# Substitution analysis of a nanobody designed against YwnH

The target was the putative phosphinothricin acetyltransferase YwnH from Neisseriaceae.

Target sequence: MILSLATREELPEIVSIYNSTVASRQVTADLQPVTVAQREAWFQAHQRKNRPLYVLKDVSGCVIAWSSFSDYYPRAAYDRTAEISIYVHEQQRGKGLGRLVLTQMLERAPQLGIHKITAVIFAHNQPSLSLFEQFGFEQWGFLPQVCEWDNVLADIIILGKTV

Starting nanobody, numbered sequentially along the chain: QVQLVESGGALVQPGGSLRLSCAASGFTLSDYYTRWYRQAPGKEREWVAGMVRGGSYTSYEDSVKGRFTISRDDARNTVYLQMNSLKPEDTAVYYCNVLGRGSYWGQGTQVTVSS

Predicted starting complex, target first:
Amino acid sequence: MILSLATREELPEIVSIYNSTVASRQVTADLQPVTVAQREAWFQAHQRKNRPLYVLKDVSGCVIAWSSFSDYYPRAAYDRTAEISIYVHEQQRGKGLGRLVLTQMLERAPQLGIHKITAVIFAHNQPSLSLFEQFGFEQWGFLPQVCEWDNVLADIIILGKTV
Amino acid sequence: QVQLVESGGALVQPGGSLRLSCAASGFTLSDYYTRWYRQAPGKEREWVAGMVRGGSYTSYEDSVKGRFTISRDDARNTVYLQMNSLKPEDTAVYYCNVLGRGSYWGQGTQVTVSS
Repeated sequence: MILSLATREELPEIVSIYNSTVASRQVTADLQPVTVAQREAWFQAHQRKNRPLYVLKDVSGCVIAWSSFSDYYPRAAYDRTAEISIYVHEQQRGKGLGRLVLTQMLERAPQLGIHKITAVIFAHNQPSLSLFEQFGFEQWGFLPQVCEWDNVLADIIILGKTV
Repeated sequence: QVQLVESGGALVQPGGSLRLSCAASGFTLSDYYTRWYRQAPGKEREWVAGMVRGGSYTSYEDSVKGRFTISRDDARNTVYLQMNSLKPEDTAVYYCNVLGRGSYWGQGTQVTVSS
């Protein structure tokens, strides 16, 4: 299975996978599901050559995972630094798809002109931290209690890797 | 200075149980995320279990869910890994790790599951 660039027709499936992570409070800082309409500007922002949005599809053509490179910070000096996101379909977890996606994202980063990759992860999202650590990401930052919901304060880990 | 000391590793038969301990000094353990990792010979170190700073949430690697339990005794400043229904595949050196402003490791304790 190979990552391919996301098409507009695939955006509903991408949104559905994203929304499946909201209720757990383990993955995203969004507190409510998003709509396809709310993600249109985000989709357009990933039509840049060096900030792609990819999908992974099964043999039936269903989207089972997606991944993106986004701006780390919107200043020219950061152009070679990108933030990675990986989302795996809820029913496809535990099957090594996160490793498959991260492998392919790392292979592509140099060709996109990306020199540093950051991953912004809740400190309590231990499976995600473990995945990135296995690929040589290191802790570059710790942001204590910067997220809040339902009277819970959550910490953020910034993991980073060169290349 | 942060120091972590694991103990409780032993030889045990398949199906047996074992409780590992990790005593922390130089800091308050409940201020950190605590994790257990393991490393079998010739393999990469793998995450096994984790607990958030407040202790209200725990998570486990799929192969140990339902068999292993991470817990913490704040009065003793110690984190535990209760391992039940042990299998030969669980044979490894087990490490505790804390995560916060930095990441710190213990030196490990050997668990061997063999008939």

All structures and binding outcomes were computed predictions, unsupported by experimental measurement.

## Round 1. Position 101

Tryptophan was introduced in place of the binder's Arg101, a CDR3 residue with a backbone hydrogen bond to target Gln139. With this substitution, predicted affinity fell sharply relative to the starting design. No reliable binding mode emerged, perhaps because the rigid indole fitted poorly where a flexible side chain had been. The parent sequence, meaning the best design so far, remained unchanged.

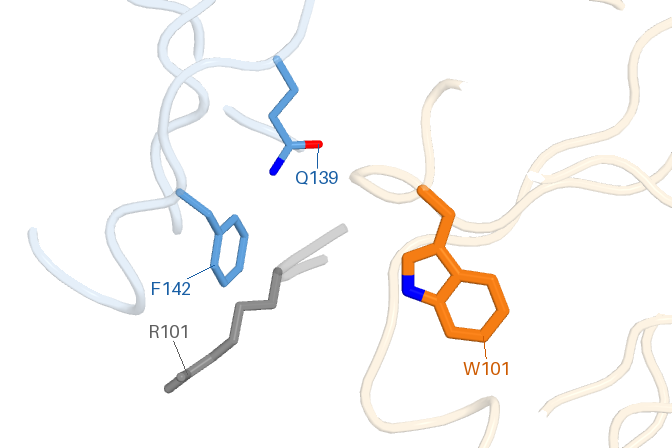
Tryptophan (orange) in place of Arg101 (gray), overlaid on the parent pose, with target Gln139 and Phe142 (blue). The close-ups each come from a single predicted structure, whose polar contacts are dashed; some don't hold up in repeat predictions, and the text doesn't count them.

## Round 2. Position 100

Serine was tested in place of Gly100 in CDR3, which also made a backbone hydrogen bond to target Gln139. Carrying serine, the modelled complex appeared less stable than that of the parent sequence. Its geometry was uncertain, but the loop may have depended on glycine's small size or conformational freedom. Glycine was kept.

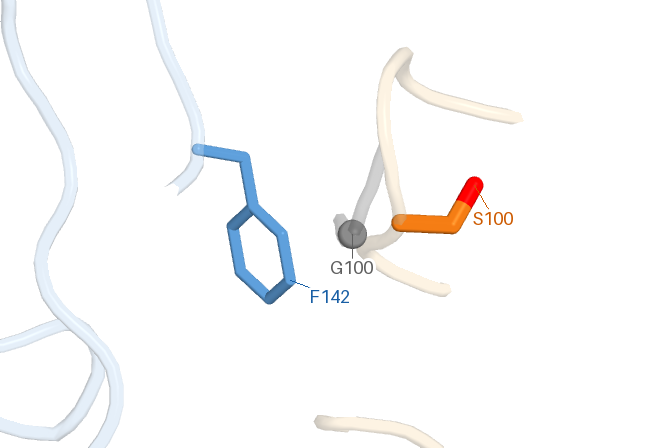
Serine in place of Gly100, with target Phe142.

## Round 3. Positions 50 and 100

Threonine in place of Gly50 in CDR2 was combined with phenylalanine in place of Gly100 in CDR3. Gly50 had grazed target Gln126, while Gly100 hydrogen-bonded to target Gln139. Relative to the parent sequence, predicted binding deteriorated severely, and both were discarded. The binder could not be placed with confidence. Crowding at position 100 would be consistent with round 2, although the effects of the two substitutions could not be separated.

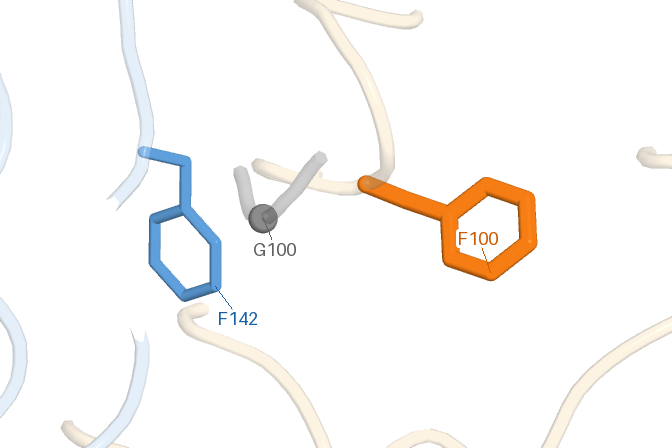
Phenylalanine in place of Gly100, overlaid on the parent pose, with target Phe142.

## Round 4. Position 33

This round examined phenylalanine in place of Tyr33, a CDR1 residue that lay against target Ala123, His124 and Asp155 and hydrogen-bonded to the aspartate. The prediction was greatly reduced binding, so tyrosine stayed. No dependable interface was obtained. Since phenylalanine lacks only the hydroxyl, the bond to Asp155 was probably an important anchor.

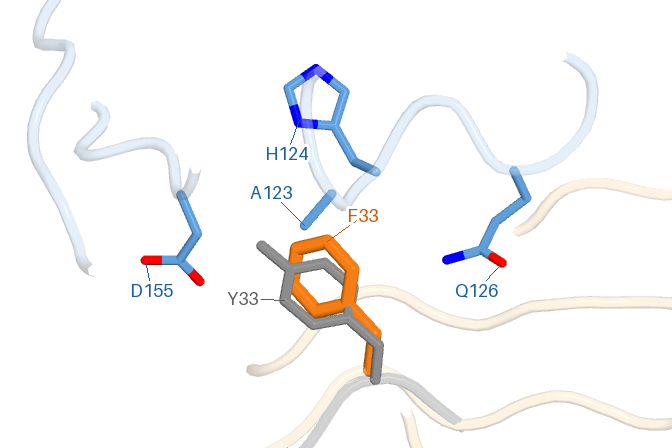
Phenylalanine in place of Tyr33, overlaid on the parent pose, with target Ala123, His124, Gln126 and Asp155.

## Round 5. Position 35

Lysine was introduced in place of Arg35 in CDR1, which rested against target Gln126 and formed a salt bridge with target Glu133. In predicted binding, the variant was far inferior to the parent sequence and was dropped. Its orientation was unresolved. Positive charge alone seemed insufficient, suggesting a need for arginine's reach or its flat guanidinium group.

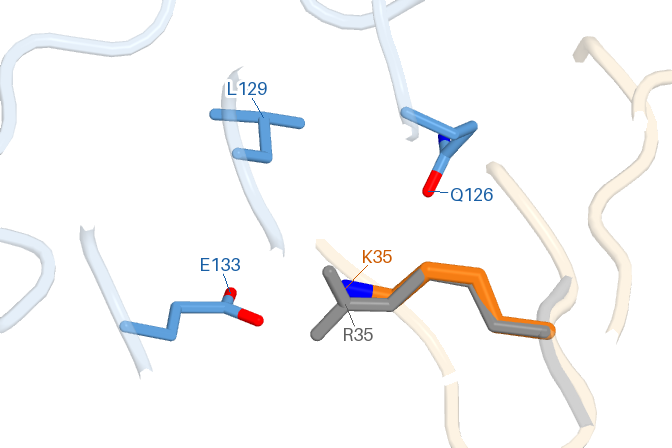
Lysine in place of Arg35, overlaid on the parent pose, with target Gln126, Leu129 and Glu133.

## Round 6. Position 99

Threonine was tested in place of Leu99, a CDR3 residue in contact with target Ile157. With threonine, the binder was expected to bind less avidly, and leucine was retained. The model gave no trustworthy contacts, but a shorter, more polar side chain would plausibly cover the hydrophobic isoleucine less well.

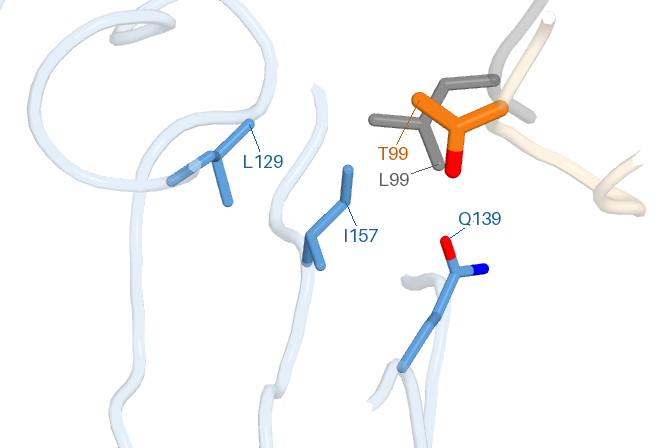
Threonine in place of Leu99, with target Leu129, Gln139 and Ile157.

## Round 7. Position 103

Glutamine was put in place of Ser103 in CDR3, which only brushed target Gln139. With glutamine introduced, predicted affinity held roughly steady. The new residue remained at the margin of Gln139, suggesting that it contributed little. Binder Arg35 gained a hydrogen bond to target Gln126 without evident benefit, and the substitution was not carried forward.

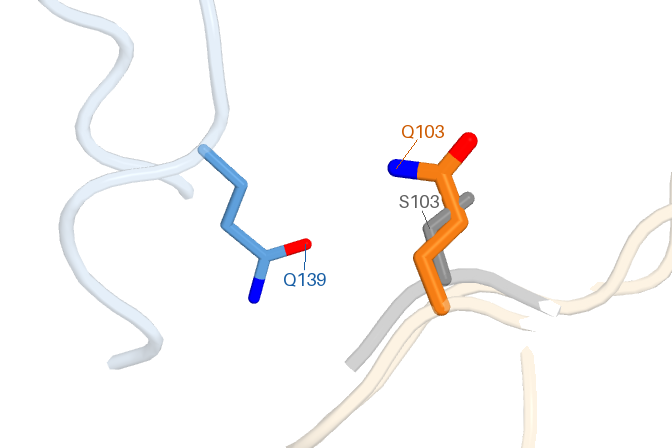
Glutamine in place of Ser103, with target Gln139.

## Round 8. Position 35

Methionine was tested in place of binder Arg35, which contacted target Gln126 and paired with target Glu133. Carrying methionine, the computed complex appeared less stable than that of the parent sequence, so arginine stayed. No clear binding mode was found, but a neutral side chain could not preserve the salt bridge. The loss was smaller than with lysine, again suggesting that arginine supplied more than charge.

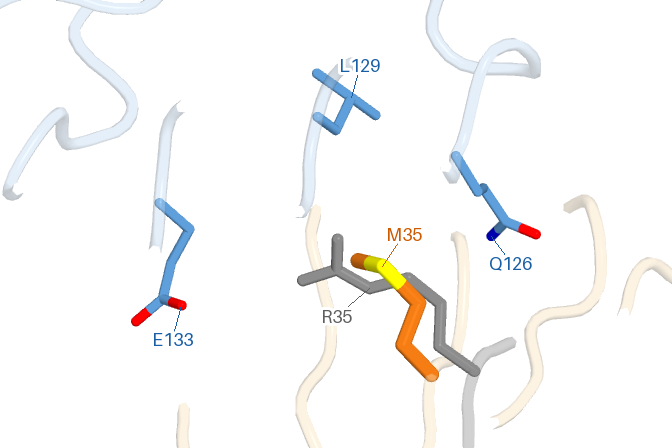
Methionine in place of Arg35, with target Gln126, Leu129 and Glu133.

## Round 9. Position 103

Aspartate was introduced in place of binder Ser103, which made only glancing contact with target Gln139. Relative to the parent sequence, predicted binding deteriorated, and serine was kept. The interface was too uncertain to explain why. Because neutral glutamine had been tolerated, the negative charge may have been unfavorable here.

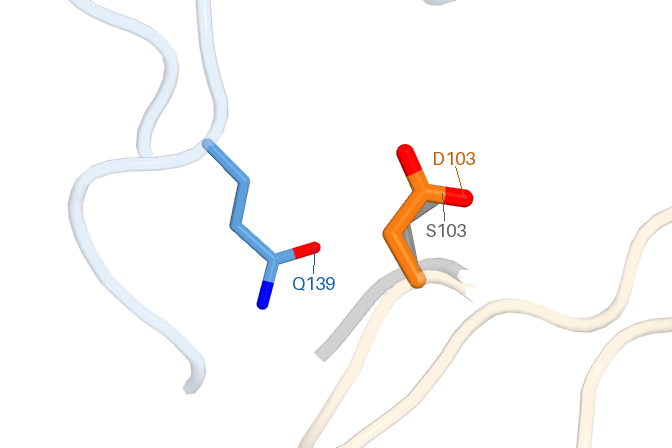
Aspartate in place of Ser103, with target Gln139.

## Round 10. Position 99

This round examined tyrosine in place of binder Leu99, which lay against target Ile157. The prediction was enhanced binding, and the variant became the parent sequence. Tyr99 kept the Ile157 contact, extended to target Ala123, Gln126 and Leu129, and hydrogen-bonded to Gln126 and the Ala123 backbone. Binder Ser59 also gained a hydrogen bond to Gln126. A large ring with a polar tip probably suited this partly hydrophobic, partly polar surface better than leucine or threonine.

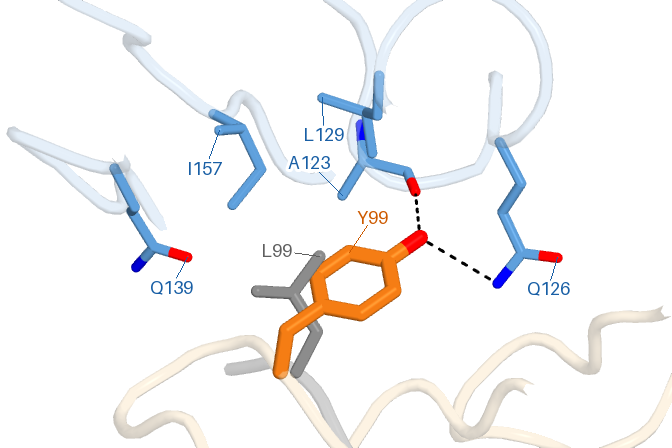
Tyrosine in place of Leu99, with target Ala123, Gln126, Leu129, Gln139 and Ile157.

## Round 11. Position 53

Lysine was tested in place of Arg53 in CDR2, the salt-bridge partner of target Asp155. In predicted binding, the variant was on par with the parent sequence and was not adopted. Lysine preserved the bridge, so charge probably sufficed here. Binder Thr34 and Met51 gained backbone hydrogen bonds to target Gln126 with no apparent advantage.

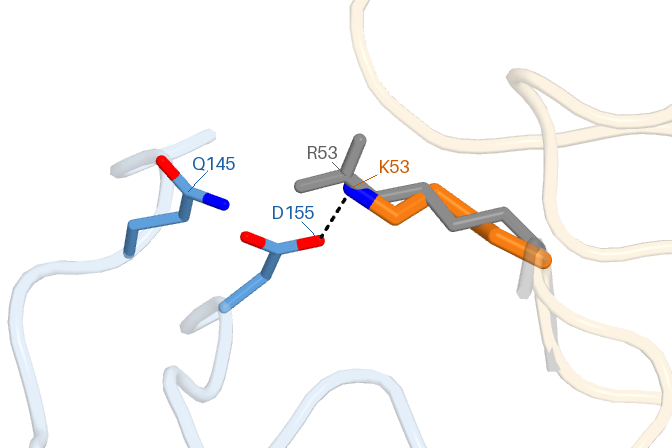
Lysine in place of Arg53, with target Gln145 and Asp155.

## Round 12. Positions 52 and 54

Asparagine in place of Val52 was combined with aspartate in place of Gly54, both in CDR2. Val52 had rested on target His124, whereas Gly54 had no consistent target contact. With this pair, the binder was expected to bind more avidly, and both were carried forward.

Asn52 only grazed His124, and Asp54 made no lasting contact, so the local contacts did not explain the gain. Elsewhere, target Gln126 acquired hydrogen bonds with binder Trp47 and the Thr34 backbone while losing that with Ser59. Neither substitution could be credited alone.

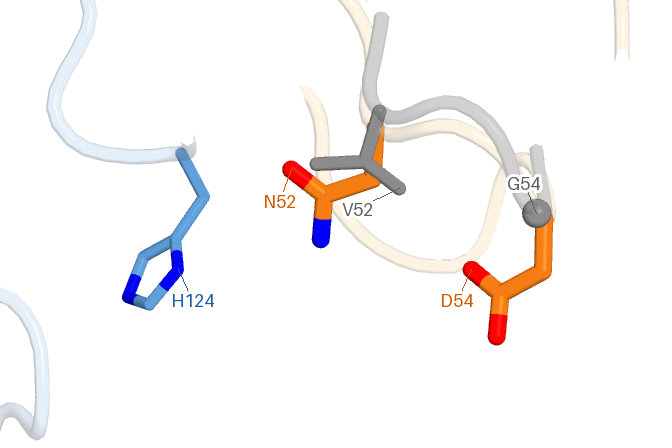
Asparagine and aspartate in place of Val52 and Gly54, with target His124.

## Round 13. Position 53

Lysine in place of binder Arg53, still paired with target Asp155, was retested in the updated parent sequence. With lysine introduced, computed affinity held about level, and arginine was retained. The salt bridge again persisted, supporting the inference that either cation could serve.

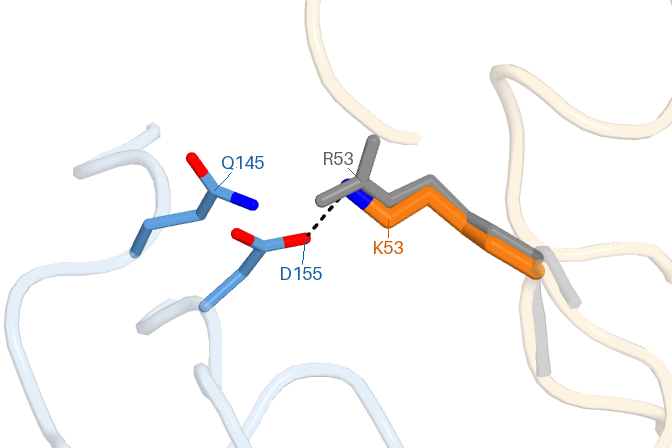
Lysine in place of Arg53, with target Gln145 and Asp155.

## Round 14. Positions 35 and 100

The binder received lysine in place of Arg35 and serine in place of Gly100. The arginine had engaged target Gln126 and Glu133, and the glycine target Gln139. Carrying both, the modelled complex appeared far less stable than that of the parent sequence, and the pair was rejected. No convincing arrangement emerged. Each substitution had been unfavorable alone, and the intervening gains apparently could not compensate.

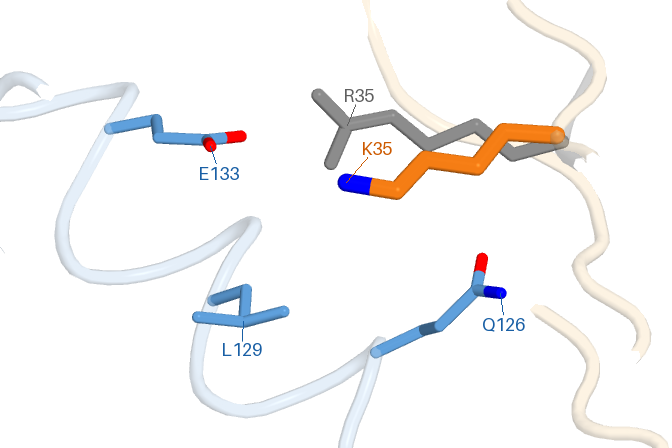
Lysine in place of Arg35, overlaid on the parent pose, with target Gln126, Leu129 and Glu133.

## Round 15. Position 59

Valine was introduced in place of Ser59 in CDR2, which now only skimmed target Gln126 and Pro127. Relative to the parent sequence, predicted binding improved, and valine was adopted. Val59 settled against both residues, and binder Tyr57 gained a hydrogen bond to target Gln26. The branched, nonpolar side chain probably complemented the proline ring better than serine had.

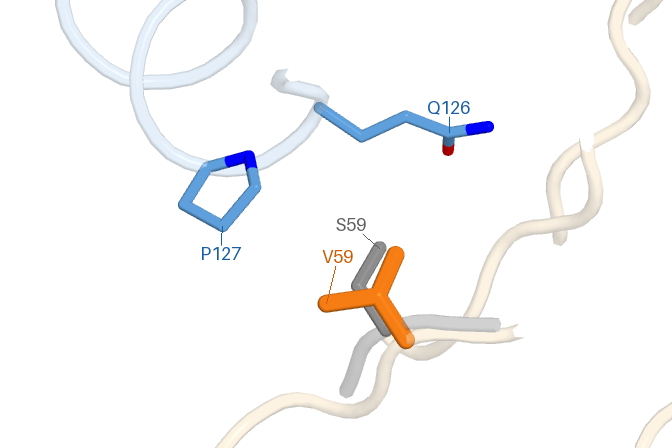
Valine in place of Ser59, with target Gln126 and Pro127.

## Round 16. Position 99

This round examined isoleucine in place of binder Tyr99, which contacted target Ala123, Gln126, Leu129 and Ile157 and hydrogen-bonded to the first two. The prediction was reduced binding, so tyrosine remained. Ile99 lay against target Gln139 and Ile157 without those bonds, and the hydrogen bonds from binder Thr34 to Gln126 and binder Tyr57 to target Gln26 also disappeared. As with leucine, hydrophobicity seemed unable to match tyrosine's reach and hydroxyl.

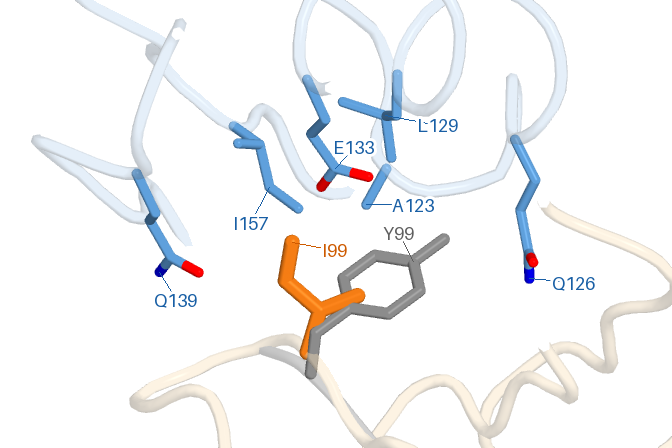
Isoleucine in place of Tyr99, with target Ala123, Gln126, Leu129, Glu133, Gln139 and Ile157.

## The resulting design and the preferences of the target

The best design carried asparagine in place of Val52, aspartate in place of Gly54, valine in place of Ser59 and tyrosine in place of Leu99. It was predicted to bind far better than the starting nanobody, through a confidently modelled interface.

Final sequence: QVQLVESGGALVQPGGSLRLSCAASGFTLSDYYTRWYRQAPGKEREWVAGMNRDGSYTVYEDSVKGRFTISRDDARNTVYLQMNSLKPEDTAVYYCNVYGRGSYWGQGTQVTVSS

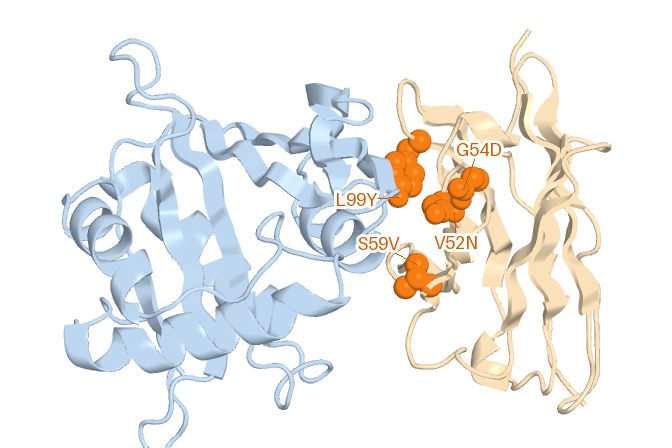
The final complex, with the target in pale blue, the binder in pale orange and the substituted side chains as orange spheres.

The predictions favored a binder that surrounded the target's helical residue Gln126, here using Thr34, Arg35, Trp47, Val59 and Tyr99. Tyrosine was preferred at position 99 for combining packing with hydrogen bonding, and nonpolar valine at 59 beside target Pro127. Two target carboxylates appeared to anchor the interface: Glu133 engaged binder Arg35 and Tyr37, while Asp155 engaged the Tyr33 hydroxyl and either arginine or lysine at 53. In CDR3, Gly100 bonded to target Gln139, and Arg101 finally rested on target Phe142. Binder Asn52 and Asp54 were supported only as a pair.

The predictions argued against removing the hydroxyl at binder position 33, using lysine or methionine at 35, or placing smaller residues at 99. They also disfavored a side chain at 100, tryptophan at 101 and aspartate at 103.